Side-chain choices in a minibinder for a Cloacibacillus protein

Our target comes from an X2-like carbohydrate binding domain-containing protein of Cloacibacillus: MPKKILLTVSPEAATFSKASPADVVLTVSASSAVTALKIGGTAVNSSNYTISGGELTITGDYLATLTNGEKTFTVETGDGLNATVKVTVSD

Our starting design is a minibinder of 91 residues: MIELRVSKAQVKRIVRALIRRYREEGVISEVQEINPIIRDEPGRLIIGIFGVRLEYEDGRLRVLFIPEPGVEDPRIRERIRRVVEEVLREV

Folding the sequences together gives this model.
């Protein structure tokens, strides 16, 4: 049987406040297989996040540039696996 | 090109003010995400947003106006320049 790679992101929801900006740090399984982070289908510039050691870090400086509301980020692997996290951006 | 003496923290506040003003002035829509380039390094900060590049190094900010697809209209470029200048005067 082919070996399955399990891609998960935890937690699946986070918040970001522009009044108290901080990086959003998430745990990602199979982090070495990740090739992209997307927001609503558009690739986030790689300067705005890091993936290392099982962690995805989305920078607070980047999150502060987003419109308010719930943003769906998609973590992708090169072989088509996806996992999502919802980040709620507020003032 | 515009140059100022500022702190790194002031540069980050300038960026947030620019994006807010761009939406208020109709340079970008209320729902449009810019997908910036933000490179934050010790003593250095490089930010690219919507036809403007901010290059900070050791207390000095340089602001460059960069031609891009989508900001080729001279009226839009002039509006961007005016907004940038207004924000910079408020620092």
């Amino acid at each position: 049987m082919p070996k399955k790679i399990l891609l998960t992101v935890s937690p699946e929801a986070a918040t970001f406040s522009k009044a108290s900006p901080a990086d959003v740090v998430l745990t990602v399984s199979a982090s070495s297989a990740v090739t992209a982070l997307k927001i609503g289908g558009t690739a986030v510039n790689s300067s705005n996040y890091t993936i290392s050691g099982g962690e995805l870090t989305i920078t607070g400086d980047y999150l502060a540039t987003l419109t308010n509301g719930e943003k769906t980020f998609t973590v992708e692997t090169g072989d088509g696996l996806n996992a999502t996290v919802k980040v709620t951006v507020s003032d | 090109m515009i140059e100022l003496r500022v702190s790194k923290a002031q540069v980050k506040r300038i960026v947030r003010a620019l994006i807010r003003r761009y939406r208020e002035e109709g340079v970008i829509s209320e729902v449009q995400e810019i997908n910036p380039i933000i490179r934050d390094e010790p003593g250095r900060l490089i930010i690219g947003i919507f036809g403007v590049r901010l290059e900070y190094e050791d207390g000095r900010l340089r602001v460059l106006f960069i031609p891009e697809p989508g900001v080729e209209d001279p009226r839009i470029r002039e509006r961007i320049r005016r907004v940038v200048e207004e924000v910079l005067r408020e620092v």

The site is built mostly from two stretches of the target, Thr42 to Asn48 and Asp61 to Thr67, with Lys71 on a neighbouring strand. The binder meets them with its first helix and with a loop that runs into its second strand. All the structures and binding outcomes here are predicted by computation, and none has been measured. Each trial alters the best design so far, which we call the parent.

We begin with I19V, which shows improved binding in the prediction. Ile19, on the binder's first helix, rests against the target's Thr65, and valine keeps that contact with one carbon fewer. Perhaps the smaller side chain fits more comfortably, though the contacts alone don't explain the gain. Val19 is carried forward.

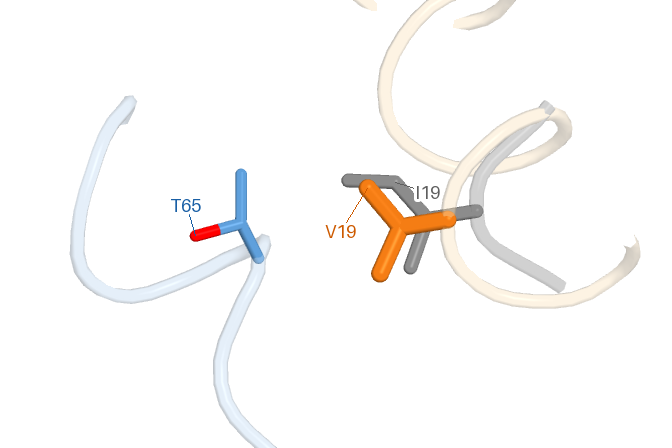
I19V beside the target's Thr65, with the old side chain in gray, the new one in orange and target residues in blue. These views use one predicted model apiece and draw its polar contacts as dashes; the text goes by what most predictions agree on, which may be fewer bonds.

Next comes P36L, and with it a large loss of predicted affinity. In the binder's loop, Pro36 lies against the target's Tyr62 while its backbone hydrogen-bonds to Asn48. With leucine, no reliable complex emerges. Proline's compact ring probably both suits the aromatic surface and holds the backbone in shape, so the parent stays.

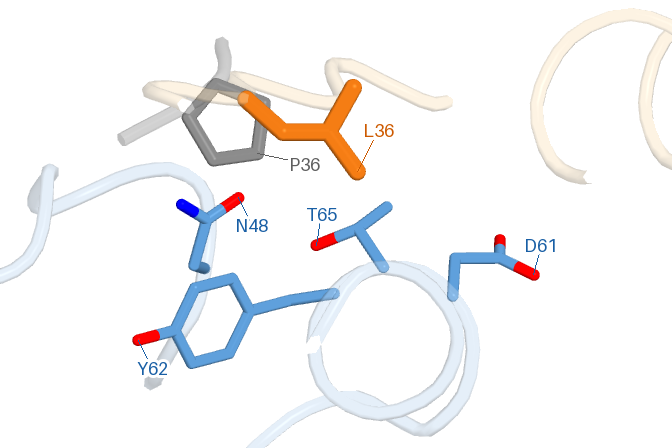
P36L laid onto the parent's pose, near the target's Asn48, Asp61, Tyr62 and Thr65.

The third trial combines K12N and E33T, and this variant is expected to associate far less readily than the parent. The binder's Lys12 forms a salt bridge with the target's Asp61. Its Glu33 forms another with Lys71, lies along Leu66 and Thr67, and hydrogen-bonds to both the backbone and side chain of Thr67. The variant has no dependable pose. Losing either charge could be costly, but we can't divide the blame.

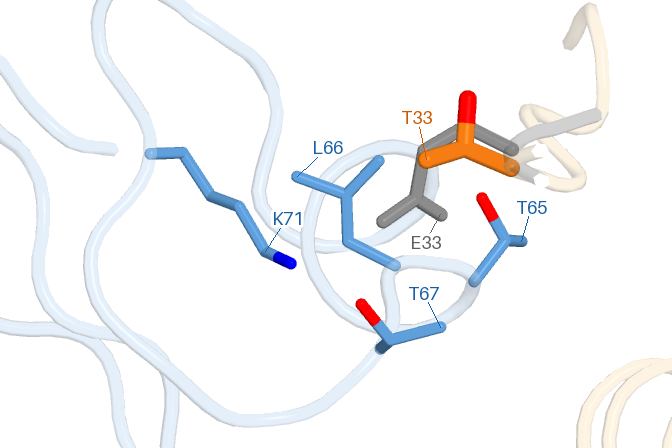
E33T on the parent's pose, with the target's Leu66, Thr67 and Lys71.

As a variant of the parent, R16F is a weaker predicted binder. The binder's Arg16 touches the target's Ala64 and donates a hydrogen bond to the backbone of Lys18. Phenylalanine spreads across Asp61, Ala64 and Thr65 but cannot make that bond. The wider contact apparently doesn't repay the loss, and we keep arginine.

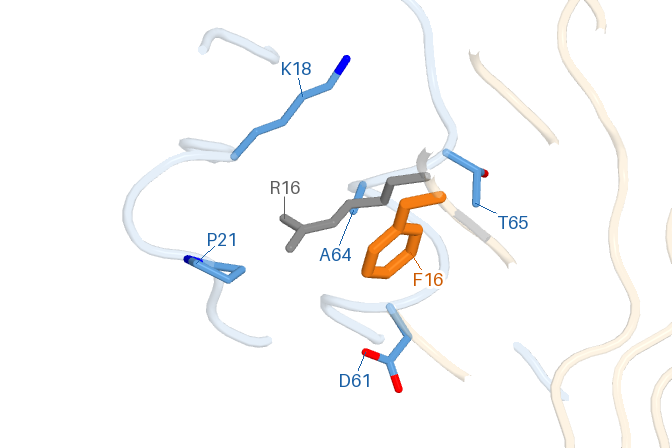
R16F among the target's Lys18, Pro21, Asp61, Ala64 and Thr65.

Now take E33V with P36T, a variant that should bind far less tightly, according to the prediction. The binder gives up both the acid that reaches the target's Thr67 and Lys71 and the proline against Tyr62, and it can no longer be placed with confidence. Either substitution might be enough to cause this.

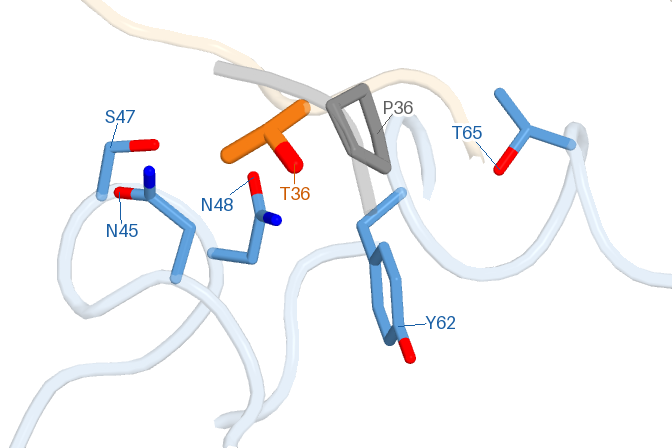
P36T overlaid on the parent's pose, by the target's Asn45, Ser47, Asn48 and Tyr62.

The N35I variant shows sharply reduced binding in the model. The binder's Asn35 hydrogen-bonds to the target's backbone at Ala43 and Asn45. Isoleucine's side chain has no polar group to offer those backbone atoms, which may be why no convincing complex forms.

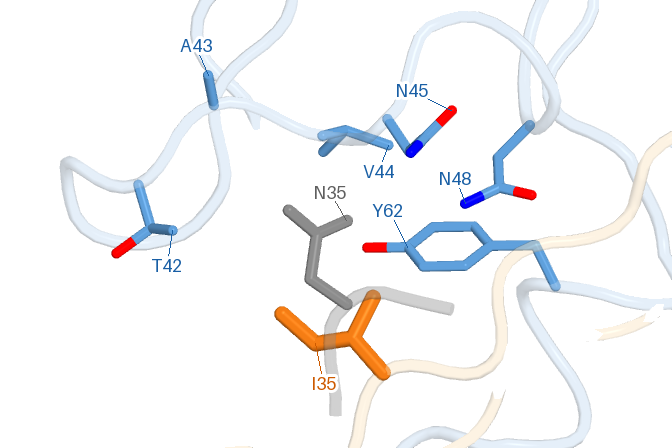
N35I on the parent's pose, facing the target's Ala43, Val44 and Asn45.

Pairing E30P with E33D brings a gain in predicted affinity. Binder position 30 only grazes the target's Thr67, before and after. Asp33 keeps the hydrogen bonds to Thr67, the salt bridge to Lys71 and the contact with Leu66, though it no longer packs against Thr67. Proline might stiffen the loop, or the shorter acid might have less freedom to lose on binding; this trial can't say which. Both substitutions enter the parent.

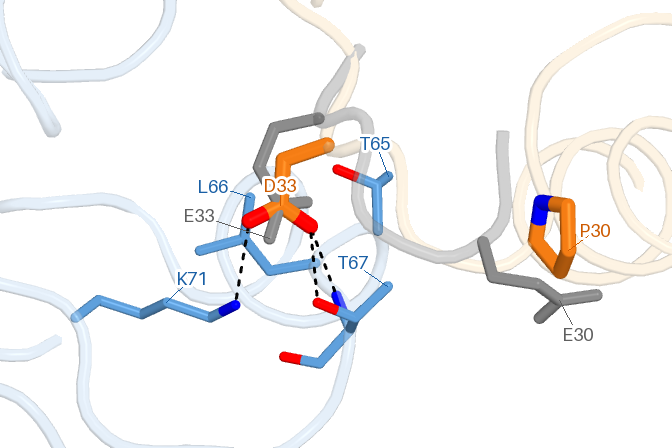
E30P and E33D with the target's Thr65, Leu66, Thr67 and Lys71.

With I34K, the binder is predicted to associate much less readily. Its Ile34 only brushes the target's Tyr62, Thr65 and Leu66, yet lysine leaves it without a trustworthy pose. Such light contacts hardly explain the result. A charge may be unwelcome beside those largely nonpolar side chains, or isoleucine may support the binder's own loop.

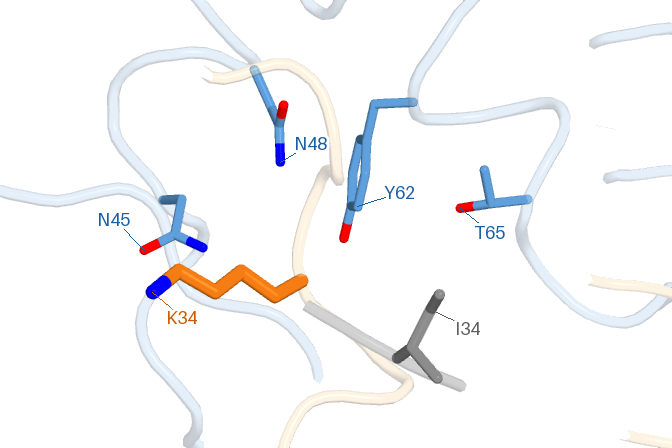
I34K laid onto the parent's pose, near the target's Asn45, Asn48, Tyr62 and Thr65.

Making P30N and I38Y together gives a far weaker predicted binder, again with no reliable placement. The binder's Pro30 scarcely reaches the target's Thr67, whereas Ile38, on the second strand, sits against Asp61 and hydrogen-bonds through its backbone to Ser47. Tyrosine could crowd that spot, and asparagine could loosen the loop, but the effects aren't separated.

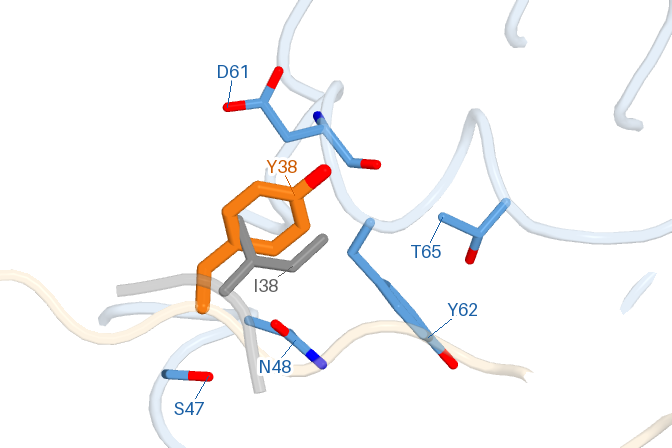
I38Y on the parent's pose, among the target's Ser47, Asn48, Asp61 and Tyr62.

The N35R variant is expected to bind far less tightly than the parent. Here the binder's Asn35 nestles against the target's Val44, between its hydrogen-bond partners Ala43 and Asn45. Arginine can donate hydrogen bonds too, but it is probably too long to make these ones, and the prediction finds no convincing arrangement.

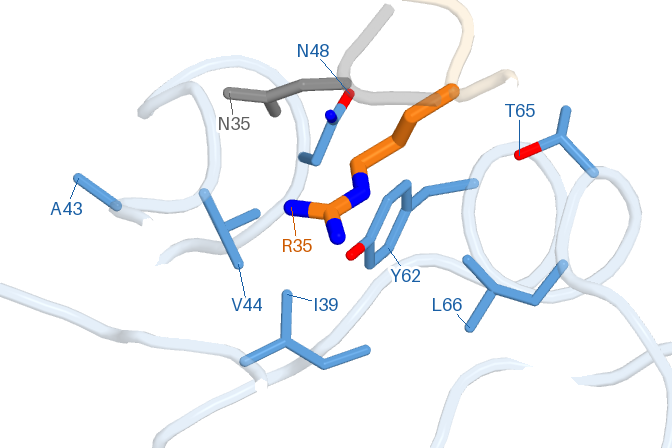
N35R overlaid on the parent's pose, with the target's Ala43, Val44, Asn48 and Tyr62.

Back on the first helix, V15L shows improved computed binding. The binder's Val15 hardly reaches the target's Thr65, while leucine, one carbon larger, settles against it. The binder's Ile38 also picks up a contact with the target's Tyr62. The extra reach seems to fill a small gap, and Leu15 joins the parent.

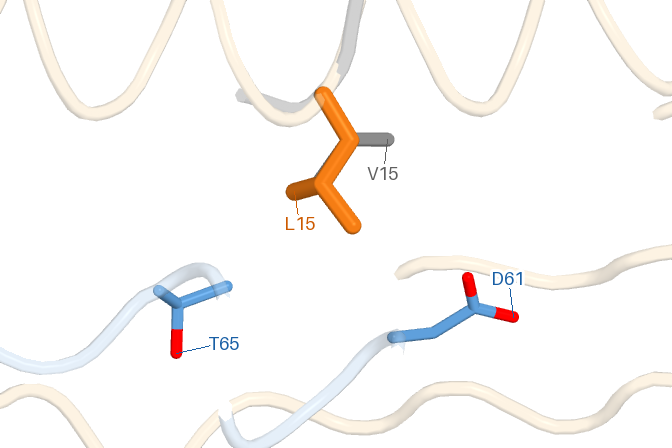
V15L next to the target's Asp61 and Thr65.

For N35Y, the result is a steep loss of predicted affinity. The hydrogen bonds from the binder's Asn35 to the target's Ala43 and Asn45 disappear, tyrosine finds no lasting contact, and the binder shifts position. The ring is likely too bulky for the place asparagine occupies.

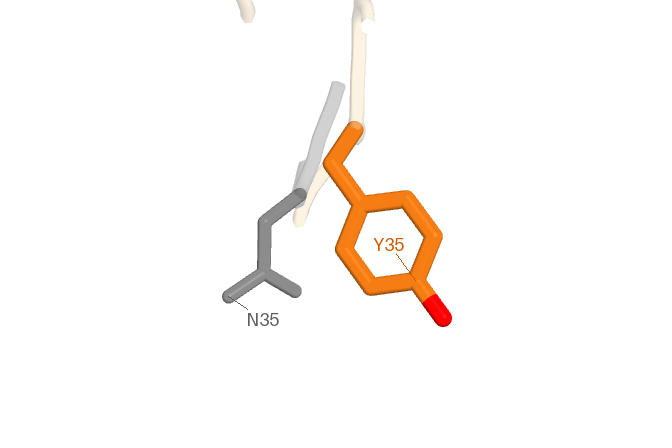
N35Y with the parent laid onto the variant's pose, and no target residue near enough to draw.

The K12R variant is modelled to associate about as readily as the parent. Lysine and arginine both lie against the target's Asp61 and form a salt bridge with it, which suggests that either positive group serves. The parent keeps Lys12.

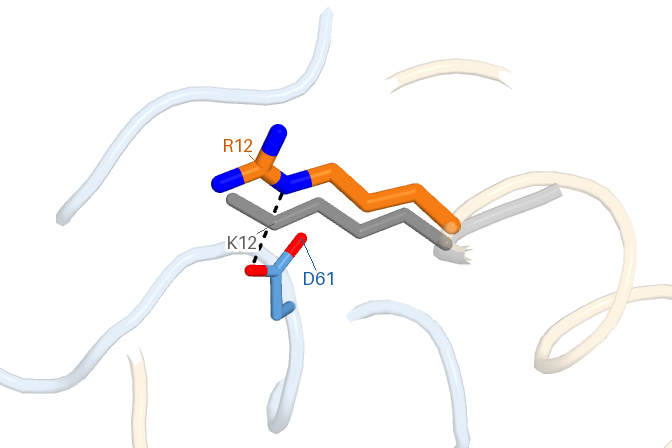
K12R opposite the target's Asp61.

Set against the parent, N35D is a weaker predicted binder. Aspartate keeps a hydrogen bond to the target's Asn45 backbone, touches Val44 and Asn45, and adds a bond to Asn48, while the binder's Arg39 gains contact with Ser47. But the bond to Ala43 goes, as does the one from the binder's backbone to Asn45. Aspartate has asparagine's shape without its donor group, which may explain why it falls short, though by less than the other replacements.

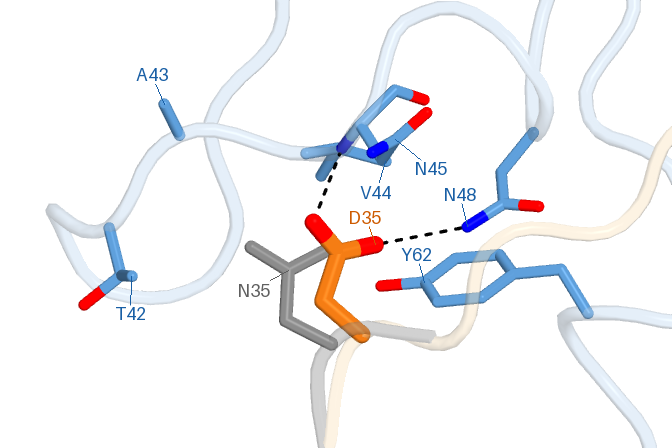
N35D with the target's Ala43, Val44, Asn45 and Asn48.

The D33E variant is expected to bind about as well as the parent. Glutamate makes the same hydrogen bonds to the target's Thr67 and the same salt bridge to Lys71, and regains the packing against Thr67. Since the two acids look interchangeable, Pro30 may account for the earlier paired gain, although the binder has since acquired Leu15. Asp33 stays.

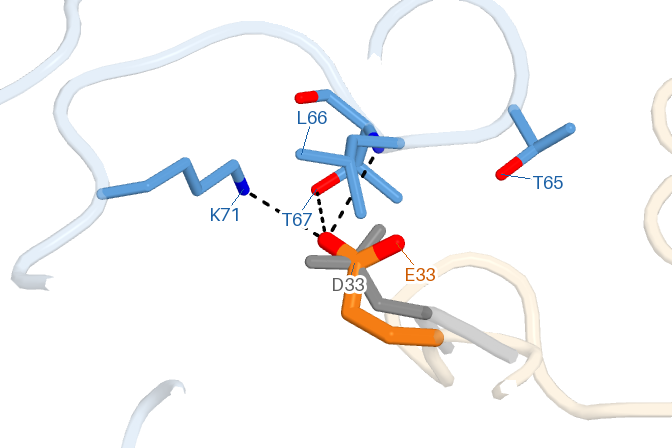
D33E alongside the target's Leu66, Thr67 and Lys71.

At the same position, D33M shows greatly reduced predicted binding. Methionine leans on the target's Ile39 and Lys71, but the salt bridge, the hydrogen bonds to Thr67 and the contact with Leu66 are gone. Nonpolar contact seems a poor exchange for the acid's interactions.

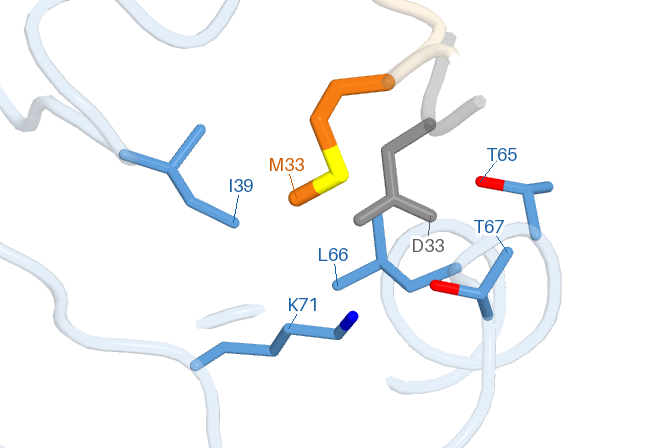
D33M among the target's Ile39, Leu66, Thr67 and Lys71.

Then V19P brings a large drop in predicted affinity. The binder's Val19 rests on the target's Thr65, and with proline there is no dependable complex. Proline lacks the backbone hydrogen that a helix relies on, so it probably distorts the first helix. Valine remains.

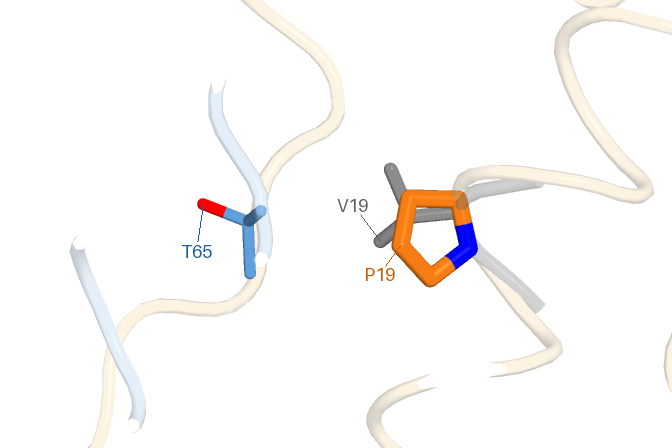
V19P on the parent's pose, beside the target's Thr65.

The best design of the series carries V15L, I19V, E30P and E33D. It is predicted to bind far better than the start, with a confidently modelled interface, and this is its sequence: MIELRVSKAQVKRILRALVRRYREEGVISPVQDINPIIRDEPGRLIIGIFGVRLEYEDGRLRVLFIPEPGVEDPRIRERIRRVVEEVLREV

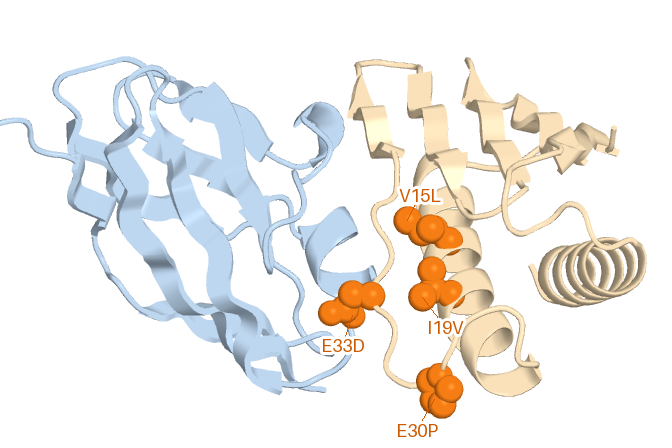
The whole final complex, with the target in pale blue, the binder in pale orange and the side chains that differ from the start as orange spheres.

So what does this target want? In the binder's loop, the predictions favor an acid of either length at position 33 for the target's Thr67 and Lys71, asparagine at 35 for the backbone of Ala43 and Asn45, and proline at 36 against Tyr62. They also favor keeping isoleucine at 34. Proline at 30 and isoleucine at 38 belong to the best design, though neither position is changed alone.

On the binder's helix, they favor leucine at 15 and valine at 19 around the target's Thr65, and arginine over phenylalanine at 16, while lysine and arginine at 12 pair equally well with Asp61. They argue against proline at 19, lysine at 34, leucine at 36, trading the acid at 33 for a nonpolar side chain, and replacing the small amide at 35 with something greasy, bulky or charged.